# Side-chain swaps in a nanobody against a Dyella DUF2188 protein

The starting design was a 121-residue nanobody, modelled with all three CDRs and part of its framework against a DUF2188 domain-containing protein from an unclassified Dyella.

Target sequence (possibly a single domain): MLIIDIPFAPDRGAHWTIAIGRERRRSFASRQDAIQFAADEAERIQRIENRSVVINIEGADGLWRPFRTSLESIT

Starting nanobody: QVQLQESGGGLVQAGGSLRLSCAASGTTSGIAMTGWYRQAPGKEREFVAAIYKTGKIRYADSVKGRFTISRDNAKNTVYLQMNSLKPEDTAVYYCAVFIDKPSGFDIETYWGQGTQVTVSS

Co-folded model of the target and the binder:
């Protein structure tokens, strides 16, 4: 299972940086772009590599919530 | 529409202290988080500290134990107390506010003009 974390606020370079596994990193000028990329990448990885992906998103309250493909929350 | 005014920067010797202020005005009720960032010459702007509307606080590892963020809601002002200052803390310090929009993923961001902090050895 692969986990992608998306923070609420930017970090380095005033960008949202996400890590995909140990080897890949991407930076975005907007959080919305980071989330969209994570969702698209999660679908590709699940389809092509047959691997589960969870997207953890930090909310405005500082709490991290898990989502999977199509950004549906995991209960 | 939020306007931010940083103040409190200056020149200080290593080991000294400074207190930065970030006064917010305009439509401030939607602010989910106020943060401090800094940019040293030739480097990218980096995260320093943040305080959420809920009161949750975060620090960068490089400043933990030396810097303290706090908030005065009556003045719409966020403070950064910087103690045990080092030459590597030299940077322009920026205040930023982050507004969570109704869509749940969209974030509106406002930046201050910055205040210079210079720490001499």

Numbering runs sequentially along each chain, without antibody conventions. All structures and binding outcomes here were computed, and none has been measured.

The target's loop from Phe8 to Pro10 lay against binder Met33 and Phe98, with framework Tyr37 and Arg45 hydrogen bonding to the backbone of target Pro10 and Gly13. CDR2 met the turn from target Glu58 to Gly62. In CDR3, Phe105 rested on target Ile35 and Ile57, and Ile107 on target Phe8 and Arg31.

## A32G and I107A

This mutant was predicted to bind far more weakly than the starting design, the running best at the outset. Binder Ala32 had touched target Phe8 and Ala60, and Ile107 had covered Phe8 and Arg31. No reliable pose emerged, but both swaps removed carbon from around Phe8, plausibly leaving it exposed.

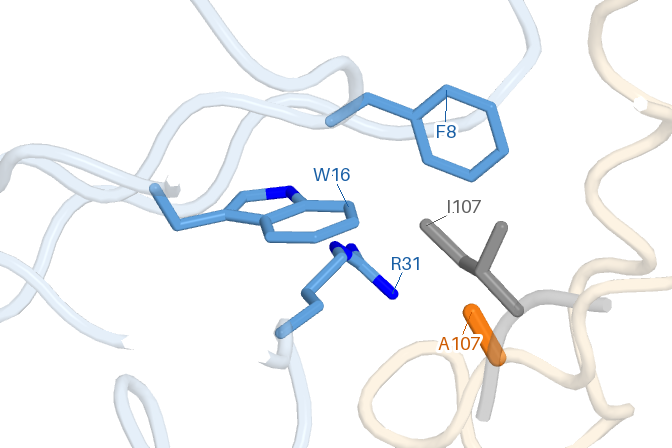
I107A beside target Phe8, Trp16 and Arg31, with the old side chain gray, the new one orange and target residues blue. Only one of the repeated predictions is pictured each time, with dashes for its possible hydrogen bonds; the text counts only contacts that most of the models share.

## M33L, F98W and I107P

With these swaps included, the binder was expected to underperform the running best. All three original side chains had leaned on target Phe8. Branching, a larger ring and a constrained backbone could each have spoiled that fit, and the model settled on no dependable pose.

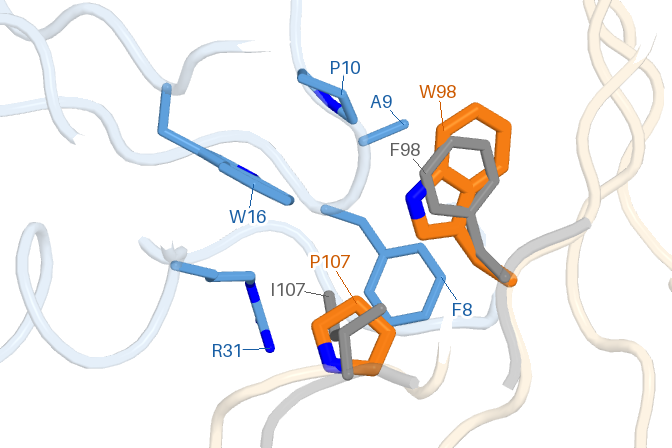
F98W and I107P with target Phe8, Ala9, Pro10, Trp16 and Arg31.

## G104I

Against the running best, G104I was computed to be about equal. This CDR3 glycine had made no persistent contact, and isoleucine merely grazed target Gln32. The added hydrophobic surface apparently found little to cover, and the swap was not kept.

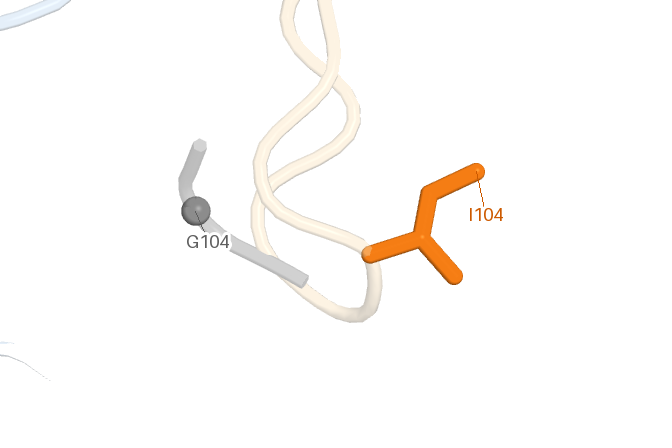
G104I, with the old binder laid onto the new pose and no target residue near enough to draw.

## T54K and R58Y

Predicted binding for this mutant fell far below the running best. In CDR2, Thr54 had rested on target Asp61, while Arg58 brushed target Glu58. Lysine near an aspartate looks attractive, but the pair also removed a positive charge near the glutamate. The pose was too uncertain to separate these effects.

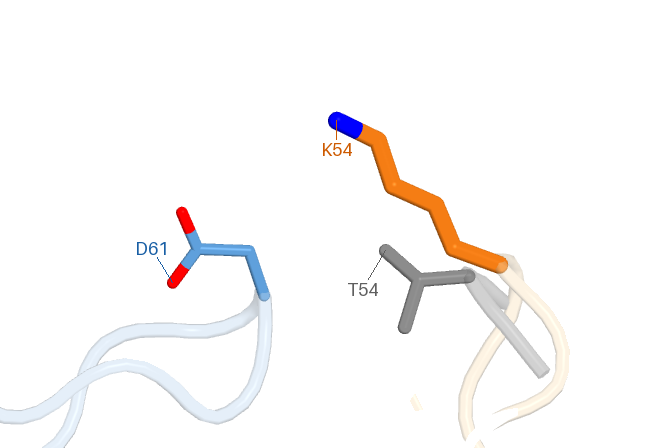
T54K next to target Asp61.

## A32G, D106M and I107G

Carrying these swaps, the binder was expected to trail the running best badly. Binder Asp106 had only skimmed target Gln32, whereas Ala32 and Ile107 had both packed against target Phe8. No trustworthy pose remained, perhaps because glycines strip away packing and loosen loops.

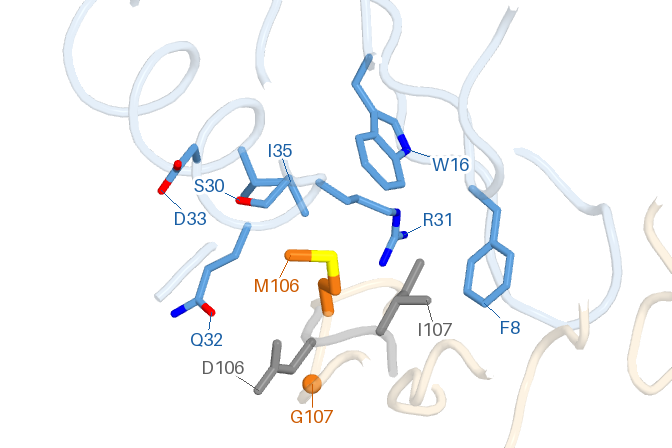
D106M and I107G with target Phe8, Trp16 and Ser30 through Asp33, plus Ile35.

## A32I and Y52W

The prediction placed this mutant far behind the running best. Binder Tyr52 had hydrogen bonded to target Glu58 and lain against Gly62, and Ala32 had sat by Phe8 and Ala60. Enlarging both may have crowded the turn, though the model could not place the binder with confidence.

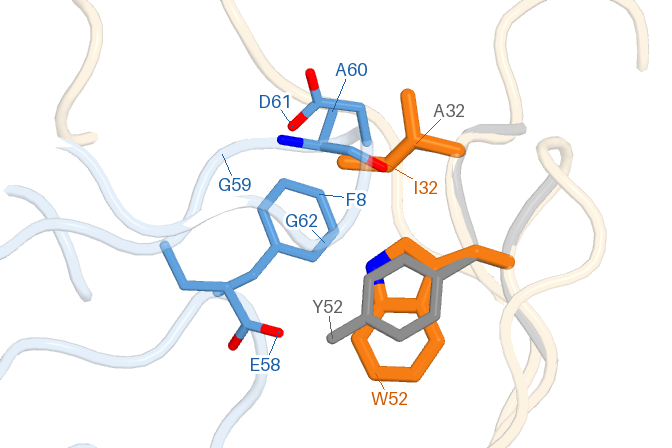
Y52W and A32I laid onto the earlier design's pose, with target Phe8 and Glu58 through Gly62.

## T54L, R58I and F105Y

This mutant was predicted to bind more weakly than the running best. It put hydrophobic side chains where the binder had faced target Asp61 and Glu58, and added a hydroxyl to the ring that had covered Ile35 and Ile57. Either mismatch could have mattered, but the pose was unresolved.

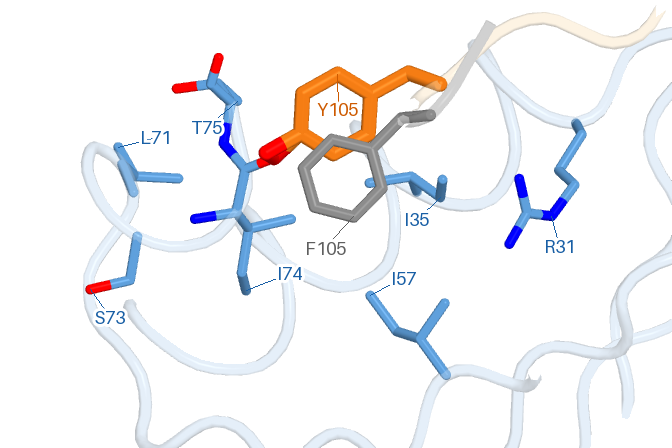
F105Y among target Arg31, Ile35, Ile57 and Leu71.

## Y52M and F98S

With this pair, the binder was expected to fall well short of the running best. Gone were the ring against target Gly62 and the ring spanning target Phe8, Ala9 and Pro10. No credible pose was found, and the loss of broad, flat packing surfaces is a likely cause.

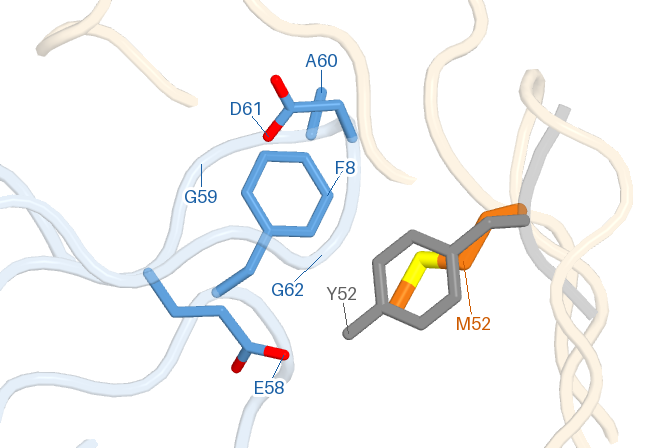
Y52M beside target Phe8 and Glu58 through Gly62.

## F98Y and I107V

The computed comparison put this mutant below the running best. Both swaps were conservative, adding a hydroxyl where binder Phe98 had met the target's nonpolar Phe8 loop and trimming Ile107 beside Phe8 and Arg31. The pose became uncertain even so, suggesting little tolerance here.

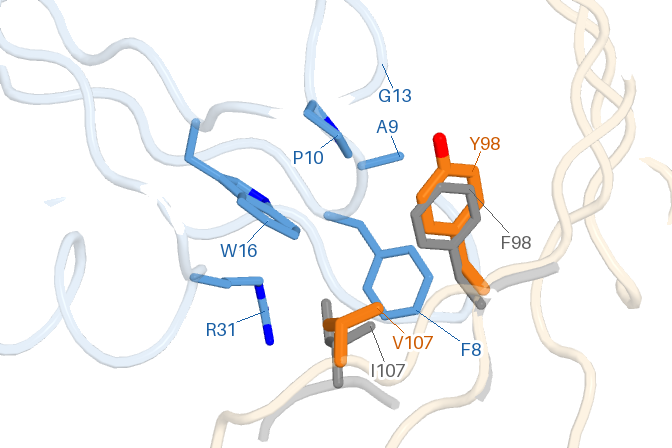
F98Y and I107V with target Phe8, Ala9, Pro10, Trp16 and Arg31.

## F98Y and F105Y

The double tyrosine mutant was predicted to bind much more weakly than the running best. One binder ring had covered target Phe8 through Pro10, the other Ile35 and Ile57. Burying a hydroxyl without a partner is costly, which might explain the result, although there was no firm pose to check.

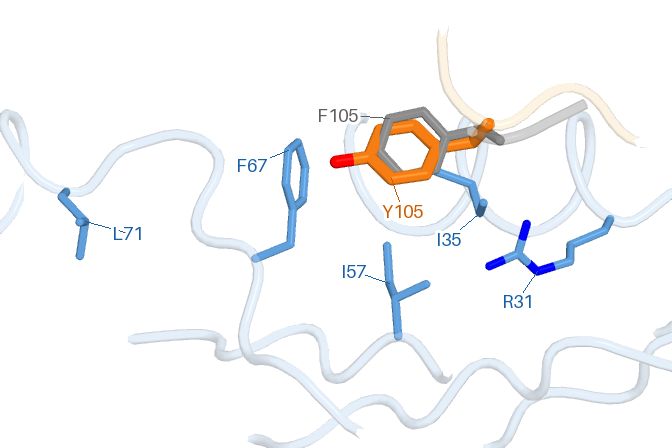
F105Y with target Arg31, Ile35, Ile57, Phe67 and Leu71.

## Y52F and D100E

With Y52F and D100E, the binder was expected to outbind the running best, and both were carried forward. Phe52 gave up tyrosine's hydrogen bond to target Glu58 but packed more widely, against Phe8, Glu58, Ala60, Asp61 and Gly62. Glu100 kept the aspartate's contacts with Phe8 and Ala60, and binder Ile107 reached target Trp16. Broader packing may have outweighed the lost bond, though neither swap was tested alone.

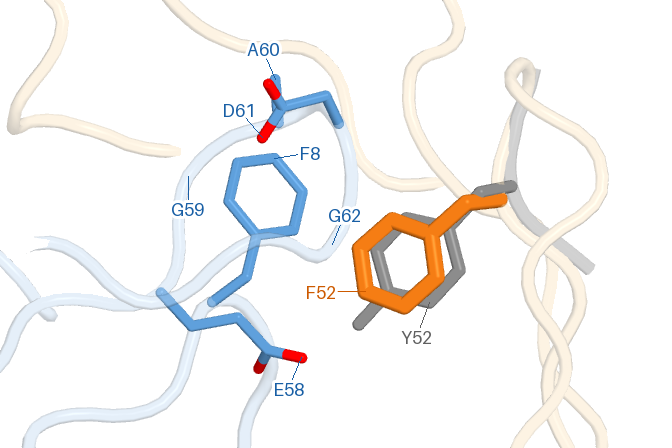
Y52F against target Phe8 and Glu58 through Gly62.

## A32P, K53S and K56R

This mutant came out ahead of the running best in the prediction and replaced it. Pro32 retained alanine's contacts with target Phe8 and Ala60, possibly while stiffening CDR1. Ser53, like the lysine, made no lasting contact. Arg56 preserved the hydrogen bond to the backbone of target Gly62 and extended onto Leu63, while binder Phe105 picked up target Phe67. Credit belongs to the set as a whole.

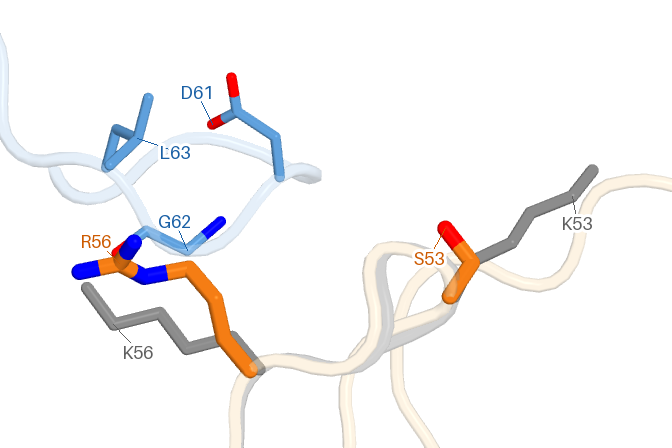
K56R and K53S near target Asp61, Gly62 and Leu63.

## T54Y and I107V

Weaker binding than the running best was predicted for this mutant. Tyr54 still touched target Asp61 but lacked the hydrogen bond that threonine had by then formed to its backbone. Val107 kept isoleucine's partners, yet CDR3 loosened elsewhere: Glu100 lost a salt bridge to target Arg31, Gly104 a backbone hydrogen bond to it, and Phe105 its contact with Phe67.

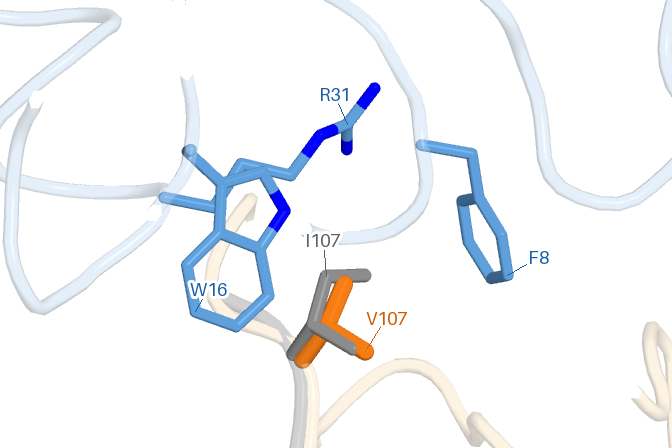
I107V with target Phe8, Trp16 and Arg31.

## T54N and G104I

With these swaps, the binder was expected to beat the running best, and both were kept. Asn54 maintained the hydrogen bond to the backbone of target Asp61. Ile104 lost glycine's bond to target Arg31 and found no stable partner.

The gains lay elsewhere. Binder Ile31 and Met33 settled onto target Ala60, and Ser53 formed a backbone-to-backbone hydrogen bond with it, while Pro32 drew back from Phe8 and Ala60, and Phe52 from Phe8. The binder seems to have reseated on the turn. G104I alone had been neutral, but in a different background, so Asn54 cannot simply take the credit.

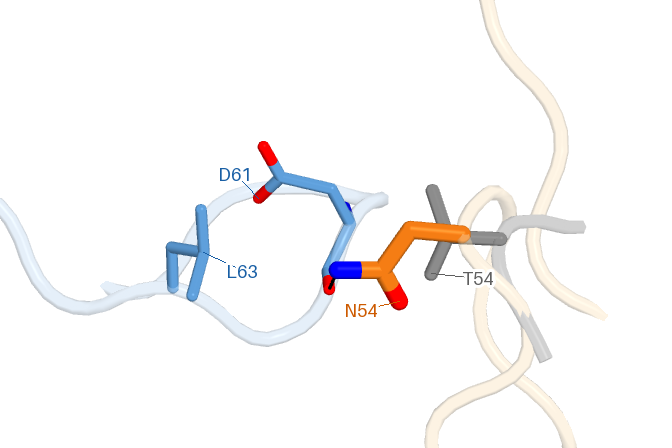
T54N near target Asp61 and Leu63.

## S53L, F98P and I107V

This mutant ranked far below the running best in predicted binding. Leu53 lost serine's hydrogen bonds to the backbone of target Ala60 and Asp61, and Pro98 no longer reached target Pro10, while Val107 held its contacts. Binder Pro32 returned to Phe8 and Ala60 as Ile31 and Met33 left Ala60, apparently undoing the reseating.

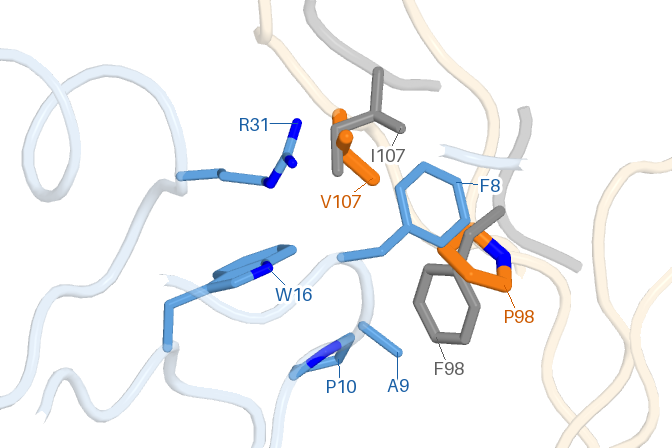
I107V and F98P with target Phe8, Ala9, Pro10, Trp16 and Arg31.

## M33I, N54Y and I107Y

The model predicted much weaker binding for this mutant than for the running best. Binder Met33 had lain across target Phe8, Ala9 and Ala60, Asn54 had bonded to Asp61, and Ile107 had fitted among Phe8, Trp16 and Arg31. Branching and bulk may have disrupted these fits, but no convincing pose survived.

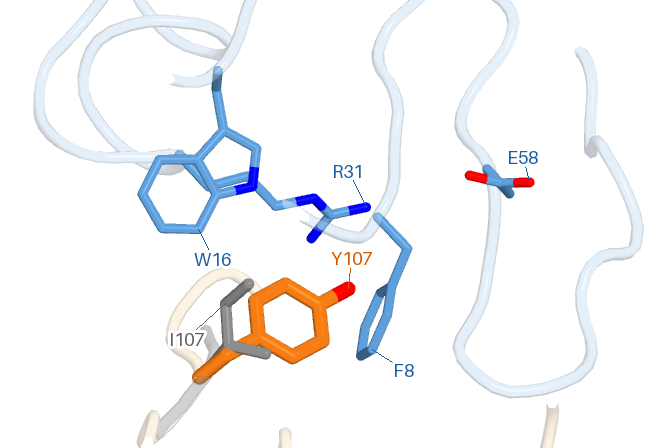
I107Y laid onto the earlier design's pose, with target Phe8, Trp16, Arg31 and Glu58.

## M33L and F105K

With this pair present, the binder was expected to lag behind the running best. Leu33 kept target Phe8 and Ala9 but missed Ala60. Lys105 abandoned the hydrophobic patch of target Ile35, Ile57 and Phe67, instead hydrogen bonding to Gln36 and touching Thr75, as might be expected of a charged side chain. Binder Ile104 moved onto Ile57, apparently without making up the loss.

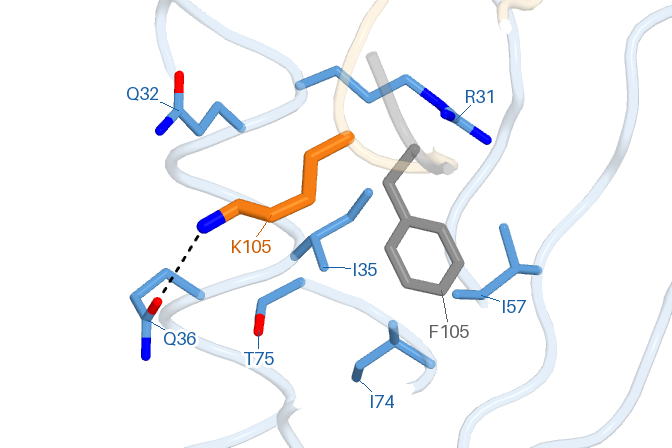
F105K with target Arg31, Ile35, Gln36, Ile57 and Thr75.

## P102R

In the computed comparison, P102R improved on the running best and was carried forward. Neither proline nor arginine held a contact with the target, but nearby Ile104 now packed on target Ile57, Glu58 and Gly59. The effect was probably indirect, with removal of the proline letting CDR3 lay that isoleucine on the strand.

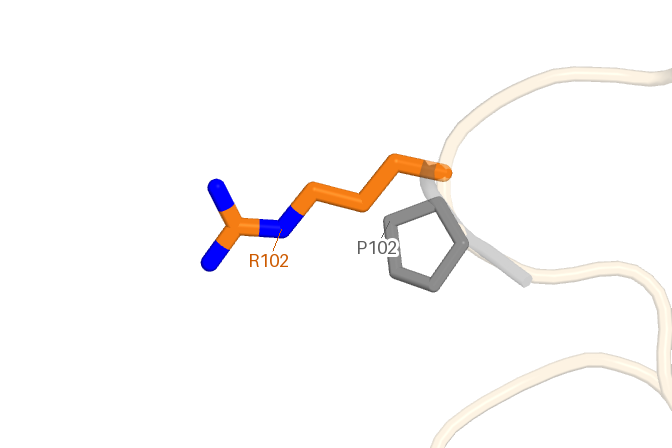
P102R, with no target residue close enough to draw.

## P32G

The P32G mutant was predicted to bind far more weakly than the running best. Both proline and glycine only brushed target Ala60, but binder Ile31 lost its packing there and Ser53 its hydrogen bonds to that residue. Flexibility at this position may unsettle the neighboring loops, consistent with the earlier mutants carrying Gly32.

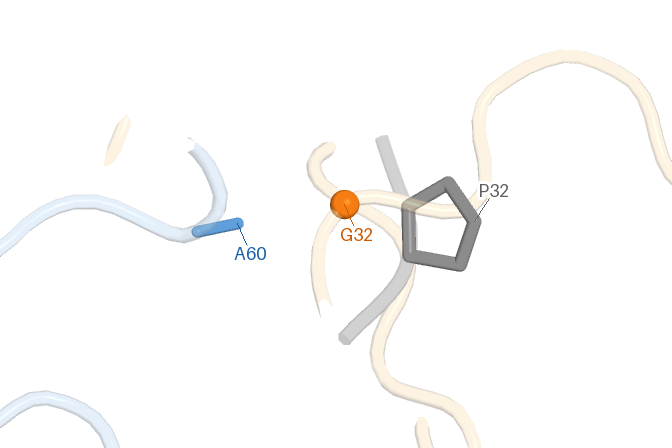
P32G beside target Ala60.

## The best design and what the target wants

The best design was the P102R mutant, which also carried A32P, Y52F, K53S, T54N, K56R, D100E and G104I. It was predicted to bind far better than the start, with a confidently modelled interface.

Final nanobody: QVQLQESGGGLVQAGGSLRLSCAASGTTSGIPMTGWYRQAPGKEREFVAAIFSNGRIRYADSVKGRFTISRDNAKNTVYLQMNSLKPEDTAVYYCAVFIEKRSIFDIETYWGQGTQVTVSS

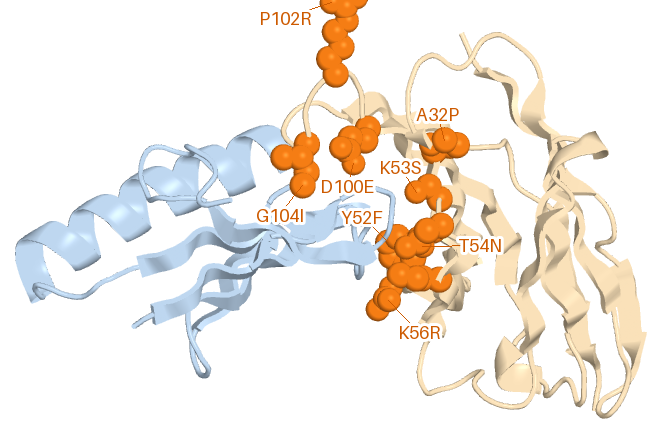
The whole final complex, with the target pale blue, the binder pale orange and side chains changed from the start as orange spheres.

The predictions favor close nonpolar packing around target Phe8 through Pro10, supplied by binder Met33, Phe98 and Ile107, with Glu100 alongside and framework Tyr37 and Arg45 bonding to the loop's backbone. The patch around target Ile35, Ile57 and Phe67 suited Phe105 and Ile104, the latter once Arg102 had replaced proline.

At the turn from target Glu58 to Gly62, they favor a plain aromatic ring at binder position 52 and small polar residues, Ser53 and Asn54, that bond to the exposed backbone. Binder Arg56 rested on Gly62, Arg58 formed a salt bridge with target Glu58, and Ile31 covered Ala60, seemingly supported by Pro32.

The clearest thing to avoid is glycine at binder position 32. The predictions also lean against bulky residues at 53 or 54, a hydroxyl or charge at 105, and replacing Met33, Phe98 or Ile107, though those swaps were only ever tried in combination.